The starting design is a nanobody that sits against its target, an anti-sigma factor antagonist from a Thermoleophilaceae bacterium, using mainly CDR2, CDR3 and the framework beside them. Every structure and outcome here is computed: a model's judgment of the interface, rather than an experiment, decides how each mutant fares.

Target: MKLFSVEIAQRDGGIDVALSGEIDLSTIEELQERLKTPLEDDPGLIVLDLREVSFLDSSGLRLILRLNKRQEEGGGRLVLVRGGRRVARVLEVTGTDRQLEQVDDPAEIAAP

Starting nanobody: EVQLVESGGGLVQAGGSLRLSCVASGIIVADDSLAWYRQPPGNERDWVATIKGDKLSYADSVKGRFTVSRDNAKNTLYLQMNSLEPEDTATYYCWDDDSLIWGQGTLVTVSS

Predicted starting complex, target first:
């Protein structure tokens, strides 16, 4: 049984992407496929909600960093809603937490 | 105590090949999600490849030239690098997604 899920919702000027379960090599292709069409619309804001993510490997981290670079180059934003301790540790140990905009509560993210 | 020890780096001409090794202790290489990263001089660490179970993923810049493999009996991860280019010059690091530990790195210099 797969614990992975992706829920994508529209917001004014962007999208909310809520992830659940393990984000790793076994799930990364499905995640990329689900993001393909929403990303074609060049959303100005992407809110990536990691609160329900239980495991994040290097392939998942790479996807997040590529998304961030895409948004920066396009003049937009990527904002992460902080995950649990494990996910936070991944970002800390890899030094990527300094490169990524993060919030504790999605309500902190102002409407566009 | 988890330790990852890289070796096999060195000076090689463009077009040449090298094989890097990462000998692990404190983990079981067959069970973990493992990755190679590289840090070009004066730059940040970039993801190169990830292996978990039978799944592999590679950065676009190395696809077709680099191959990740493992030897479970020796608890060792490998990176076979073929058709090396000067832009492949970097310190190469082994990374374990499960324990969140870096190796100490091995330097690869590709001369033109």
């Amino acid at each position: 049984m797969k614990l992975f899920s992706v829920e994508i919702a529209q917001r004014d000027g962007g999208i909310d992407v809520a992830l659940s379960g393990e984000i790793d090599l076994s799930t990364i292709e499905e995640l990329q496929e689900r993001l393909k069409t929403p990303l074609e619309d060049d959303p100005g804001l992407i809110v990536l909600d990691l609160r329900e993510v239980s495991f994040l490997d290097s392939s998942g981290l790479r996807l997040i960093l590529r998304l961030n670079k895409r948004q920066e180059e396009g003049g937009g934003r990527l904002v992460l809603v902080r995950g649990g301790r494990r996910v936070a540790r991944v970002l800390e140990v890899t030094g990527t937490d300094r490169q990524l905009e993060q919030v504790d509560d999605p309500a902190e993210i102002a409407a566009p | 105590e988890v330790q990852l020890v890289e070796s096999g780096g060195g000076l090689v001409q463009a077009g040449g090949s090298l094989r890097l090794s990462c000998v692990a202790s404190g983990i079981i290489v067959a069970d973990d999600s493992l990755a190679w990263y590289r840090q070009p001089p004066g730059n940040e660490r970039d993801w190169v490849a990830t292996i978990k179970g039978d799944k592999l993923s590679y950065a676009d810049s190395v696809k077709g030239r680099f191959t990740v493999s493992r030897d479970n009996a020796k608890n060792t991860l490998y990176l076979q690098m073929n058709s090396l280019e000067p832009e492949d010059t970097a310190t190469y690091y082994c990374w374990d997604d499960d324990s969140l530990i870096w190796g100490q790195g091995t330097l690869v210099t590709v001369s033109s």

Numbering runs sequentially along each chain, without an antibody scheme. CDR2 rests on the target's loop at Leu25, while CDR3 reaches from the target's Phe55, Asp57 and Ser58 to its helix spanning Arg86 to Thr94. The nanobody's framework residues Tyr37, Trp47 and Trp102 lean on the target's Ser58, Arg62 and Thr94, respectively.

What does Ser57Arg do in CDR2, where the serine only grazes the target's Leu25 and Arg62? Predicted binding is much stronger, and this becomes the best design so far. The arginine lies against the target's Leu25 and Ile28 and forms a salt bridge with Glu29. Its reach and charge probably outweigh the accompanying loss of the nanobody's Lys52 salt bridge to target Asp24.

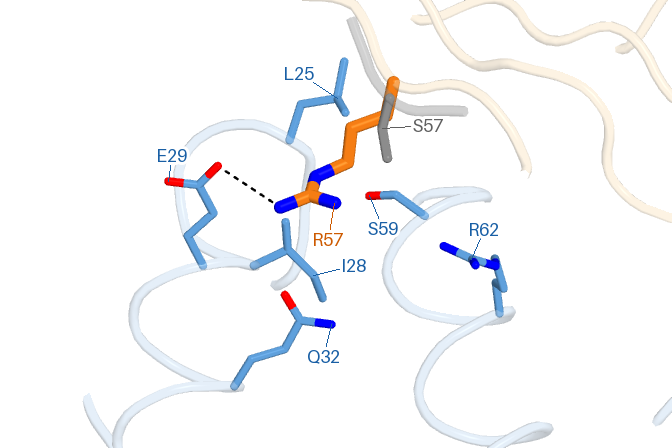
Ser57Arg near target Leu25, Ile28 and Glu29, with the old side chain gray, the new one orange and target residues blue. Each close-up shows one of several predicted models, with close polar atoms joined by dashes; a bond that most other predictions lack is treated as absent in the text.

With Arg57 kept, how does Leu100Tyr fare in CDR3, where leucine rests on the target's Arg86, Arg89 and Val90? It makes predicted binding far weaker. No reliable pose emerges, perhaps because the ring is too bulky to lie against this helix.

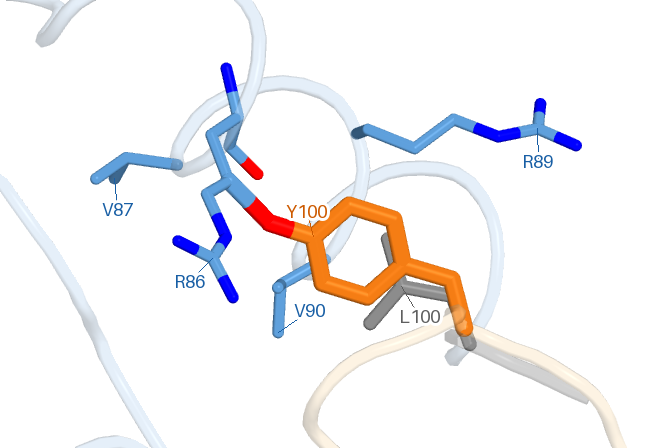
Leu100Tyr beside target Arg86, Arg89 and Val90.

Thr50, in CDR2, touches the target's Leu25 and hydrogen bonds to its Ser58. What follows from Thr50Val? Predicted binding weakens sharply. Valine, similar in shape, keeps the Leu25 contact but lacks the hydroxyl. The nanobody's Tyr37 and Trp95 now bond to that serine, apparently without making up the loss.

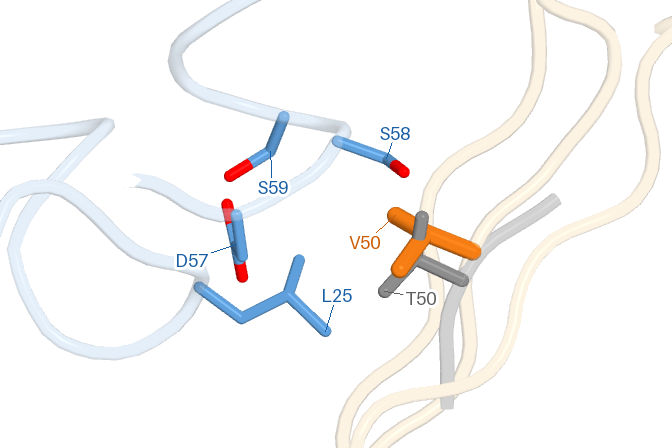
Thr50Val near target Leu25 and Ser58.

What about Arg57Met, Asp97Phe and Asp98Ile together? The arginine pairs with target Glu29. In CDR3, Asp97 hydrogen bonds to target Ser58, Asp98 touches target Phe55, and both bond to target Arg86 through their backbones. This mutant's predicted binding is much weaker, and its placement is uncertain. Stripping out polar groups may be responsible, but no substitution can be singled out.

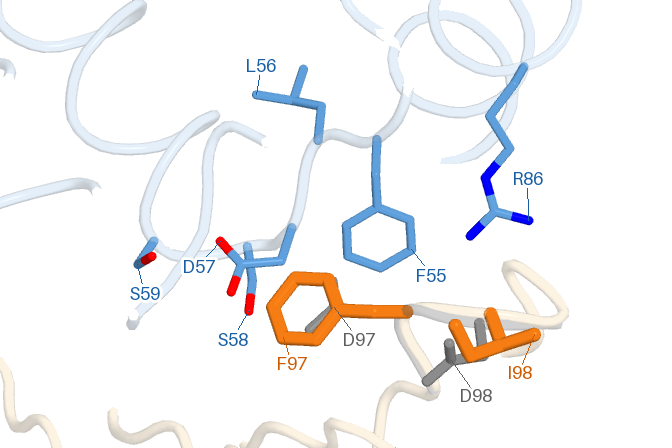
Asp97Phe and Asp98Ile overlaid on the earlier pose, near target Phe55, Ser58 and Arg86.

And Arg57Thr alone, replacing the side chain that spans the target's Leu25, Ile28 and Glu29? The result is far weaker predicted binding, with no dependable pose. Short, neutral threonine presumably lacks arginine's reach to the helix, as serine did.

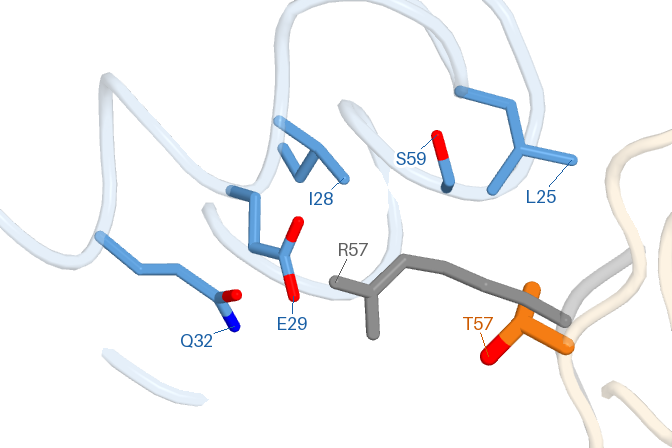
Arg57Thr near target Leu25, Ile28 and Glu29.

How does Thr50Pro behave at the position that touches target Leu25 and bonds to Ser58? Predicted binding is much weaker. Proline still meets Leu25, but the bond is gone, as with valine, which again points to the hydroxyl. Elsewhere, the nanobody's Tyr37 bonds to target Ser58 and Lys52 regains target Asp24, while Leu100 slips off target Arg86.

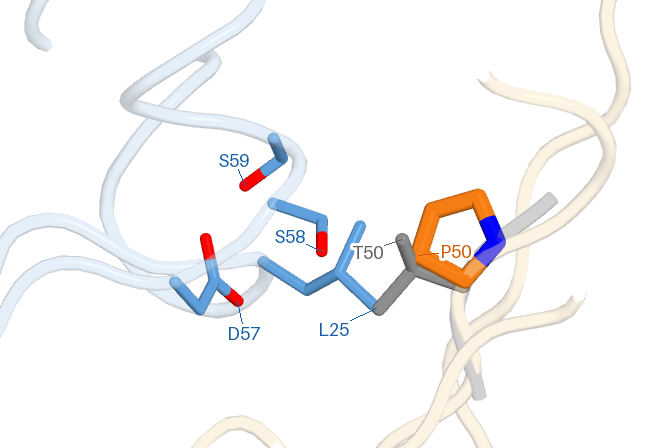
Thr50Pro beside target Leu25 and Ser58.

Asp97 bonds to both the side chain and backbone of target Ser58, despite lying near the like charge of target Asp57. What does Asp97Glu do? It weakens predicted binding. Glutamate keeps the same contacts, but the nanobody's Thr50 loses its bond to target Ser58, Tyr37 gains one, and Leu100 leaves target Arg86. The extra length probably nudges the surrounding interface.

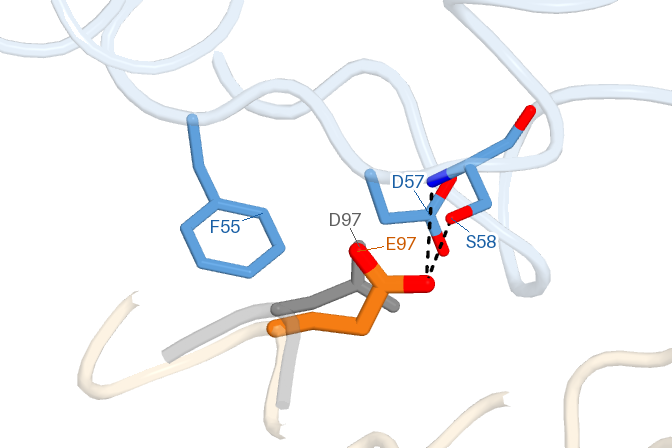
Asp97Glu near target Phe55, Asp57 and Ser58.

Suppose Lys52Glu, Arg57Thr and Asp98Glu are combined: what then? In CDR2, Lys52 only brushes target Leu25 and Arg57 pairs with target Glu29, while Asp98 meets target Phe55 and Arg86. Predicted binding becomes far weaker. Glu98 preserves its contacts, Thr57 retains only Leu25, and Glu52 settles on Leu25 near the target's acidic Asp24 and Asp57. Repulsion may contribute, although Arg57Thr was very costly by itself.

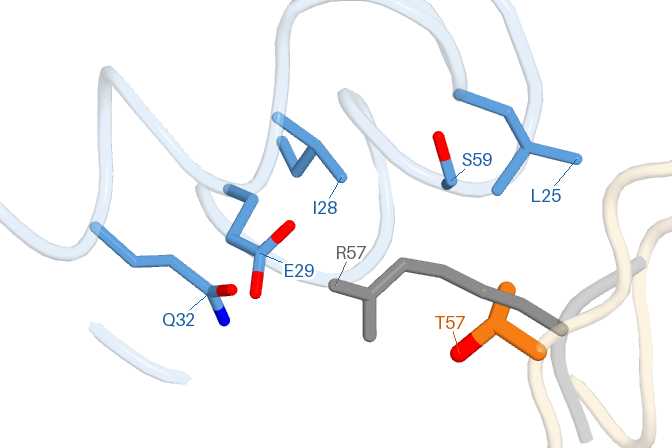
Arg57Thr, from the combined mutant, near target Leu25, Ile28 and Glu29.

What happens with Asp97His, where aspartate rests against the target's Asp57 and bonds to its Ser58? Much weaker binding is predicted, and the nanobody cannot be placed reliably. Histidine removes the like charge, but its ring probably cannot reproduce the compact carboxylate's hydrogen bonds.

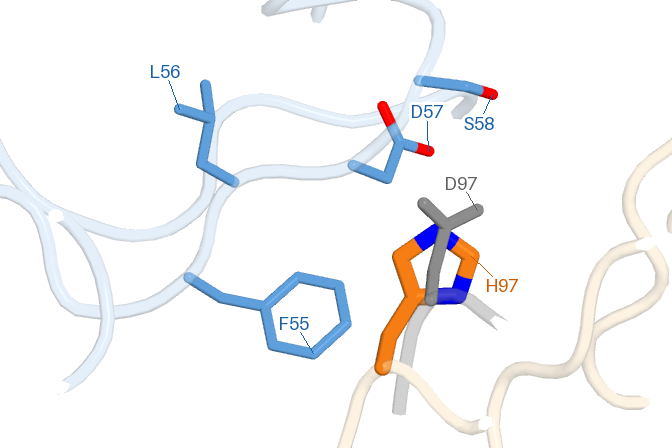
Asp97His beside target Asp57 and Ser58.

How does Leu100Trp compare with the leucine lying on target Arg86, Arg89 and Val90? Its predicted binding is far weaker. As with tyrosine, the pose is unresolved, suggesting little room for a large aromatic group.

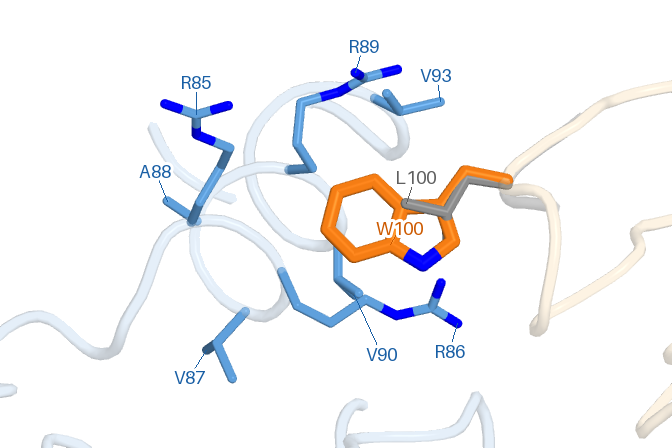
Leu100Trp overlaid on the earlier pose, near target Arg86, Arg89, Val90 and Val93.

What does Asp97Tyr make of the aspartate's bonding site at target Ser58? Predicted binding is again much weaker, without a trustworthy pose. Tyrosine can hydrogen bond, but its hydroxyl sits beyond a ring and probably overshoots the serine.

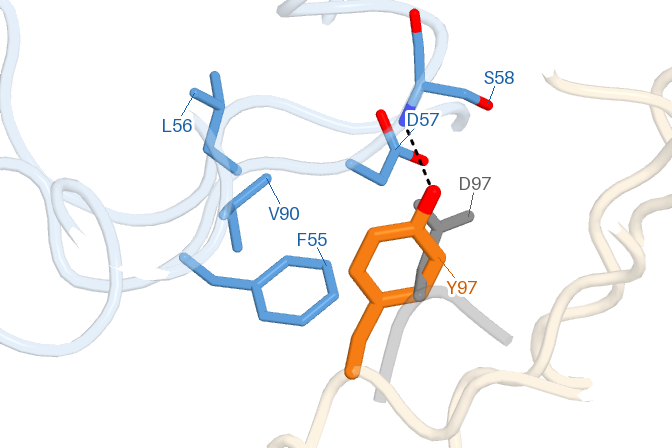
Asp97Tyr near target Phe55, Asp57 and Ser58.

What of Leu100Ile, which moves the branch in the side chain touching target Arg86, Arg89 and Val90? Predicted binding grows much stronger, giving a new best design so far. Isoleucine keeps those contacts and adds the target's Val93. Branching nearer the backbone seems to fit the helix's nonpolar surface more closely, with no added bulk.

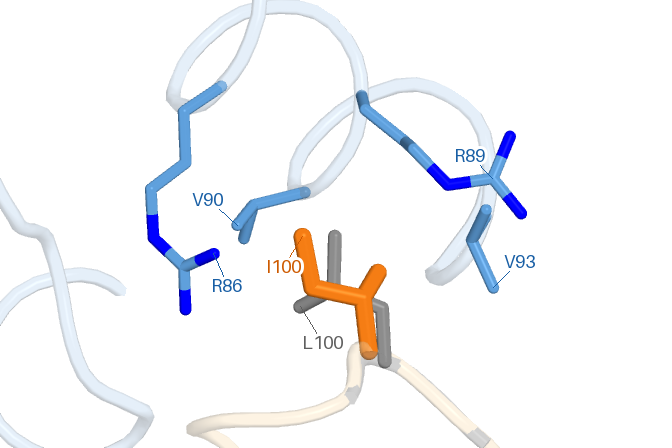
Leu100Ile against target Arg86, Arg89, Val90 and Val93.

With Ile100 carried forward, how do Lys52His, Tyr58Arg and Asp98Asn fare together? Lys52 skims target Leu25, Tyr58 in CDR2 has no lasting target contact, and Asp98 meets target Phe55 and Arg86. Predicted binding is stronger, so all are kept in the best design so far. Each new residue behaves much like the old one, leaving the gain unexplained by contacts and impossible to assign to one substitution.

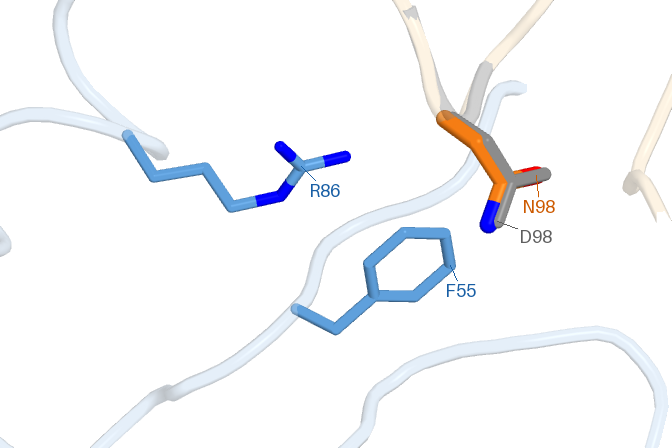
Asp98Asn near target Phe55 and Arg86.

Ile100 covers the target's Arg86, Arg89, Val90 and Val93. What does Ile100Glu bring? It brings far weaker predicted binding and no settled pose. The arginines might seem to invite an acid, but a charge against the valines is probably costly.

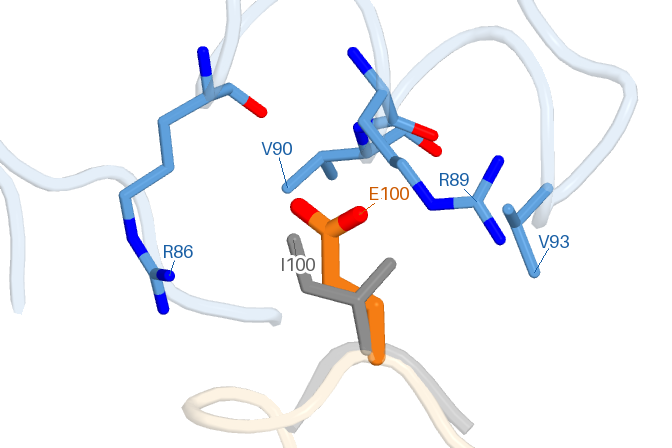
Ile100Glu overlaid on the earlier pose, near target Arg86, Arg89, Val90 and Val93.

In CDR2, Lys55 lies along the target's Leu25 and Ser26. What is the effect of Lys55Thr? Weaker binding is predicted. Threonine holds Leu25 but loses Ser26, which suggests that lysine's length helps cover this loop.

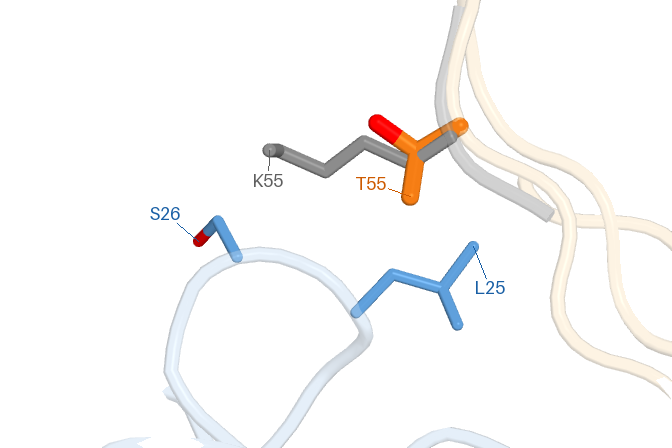
Lys55Thr beside target Leu25 and Ser26.

How does Thr50Phe fare where threonine contacts target Leu25 and Ser58? Predicted binding turns much weaker, and no convincing pose is found. Like valine and proline, phenylalanine offers no hydroxyl, and it may also crowd the site.

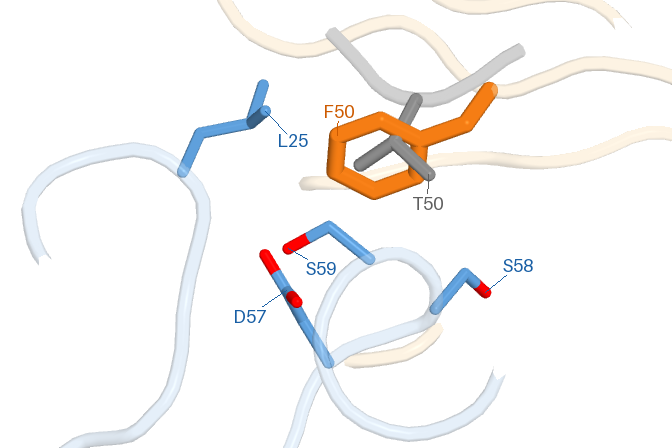
Thr50Phe near target Leu25, Asp57 and Ser58.

What if CDR3 takes Asp97Tyr, Asn98Ile and Ile100Leu at once? The existing residues respectively bond to target Ser58, touch target Phe55 and cover the target helix around Val90. Far weaker predicted binding results, with the placement in doubt. Tyr97 was costly alone and Leu100 trailed isoleucine, so both probably contribute, while Ile98's share is unknown.

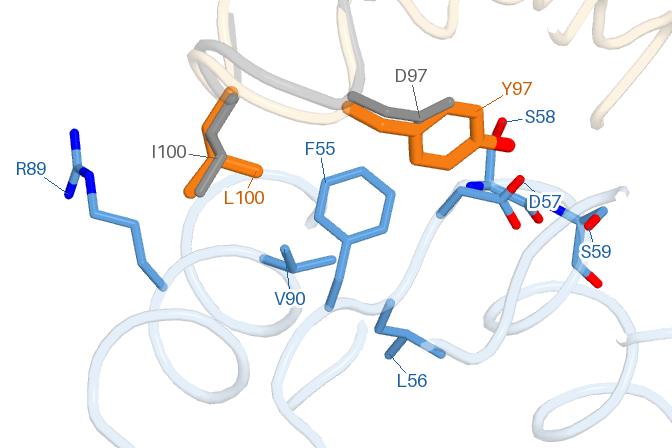
Asp97Tyr and Ile100Leu overlaid on the earlier pose, near target Ser58, Arg89 and Val90.

And what does Lys55Pro do where lysine rests on target Leu25 and Ser26? It leaves predicted binding much weaker and the pose uncertain. Proline is short, like threonine, and its constrained backbone may also distort CDR2.

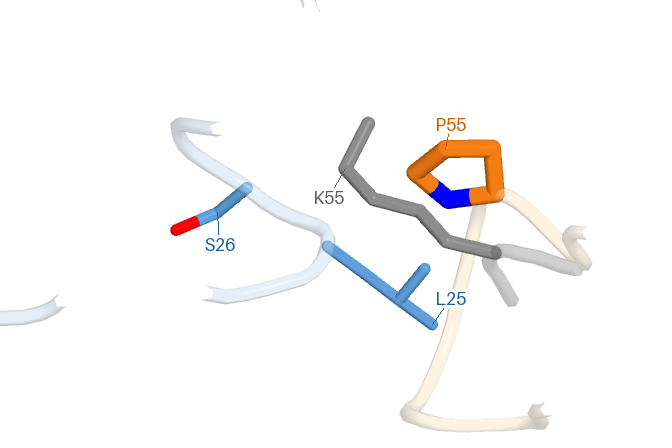
Lys55Pro overlaid on the earlier pose, beside target Leu25 and Ser26.

The best design overall carries Lys52His, Ser57Arg, Tyr58Arg, Asp98Asn and Leu100Ile. Its interface is modelled with confidence, and its predicted binding is much stronger than the starting design's.

Final nanobody: EVQLVESGGGLVQAGGSLRLSCVASGIIVADDSLAWYRQPPGNERDWVATIHGDKLRRADSVKGRFTVSRDNAKNTLYLQMNSLEPEDTATYYCWDDNSIIWGQGTLVTVSS

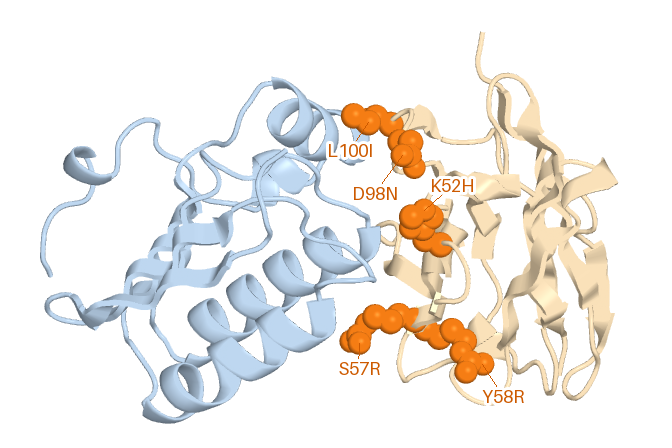
The final complex, with the target pale blue, the nanobody pale orange and side chains that differ from the start as orange spheres.

So what does this target want from a binder? Around its Leu25, the predictions favor long side chains: the nanobody's Lys55, reaching target Ser26, and Arg57, reaching target Ile28. In the final model that arginine bonds to target Gln32 and lies near the like charge of target Arg62, without the earlier Glu29 salt bridge, so reach may matter as much as charge.

At the target's Ser58, they favor small hydrogen bonding partners, the nanobody's Thr50 and Asp97. Position 98 meets target Phe55 and Arg86 as aspartate, glutamate or asparagine, though it was never varied alone. Against the target's Val90 and Val93, they favor compact, nonpolar Ile100, with the unchanged Trp95 and Trp102 meeting target Val93 and Thr94.

On the nanobody, the predictions argue against losing the hydroxyl at 50, shortening 55 or 57, lengthening 97 or giving it a ring, and placing an aromatic or acidic side chain at 100.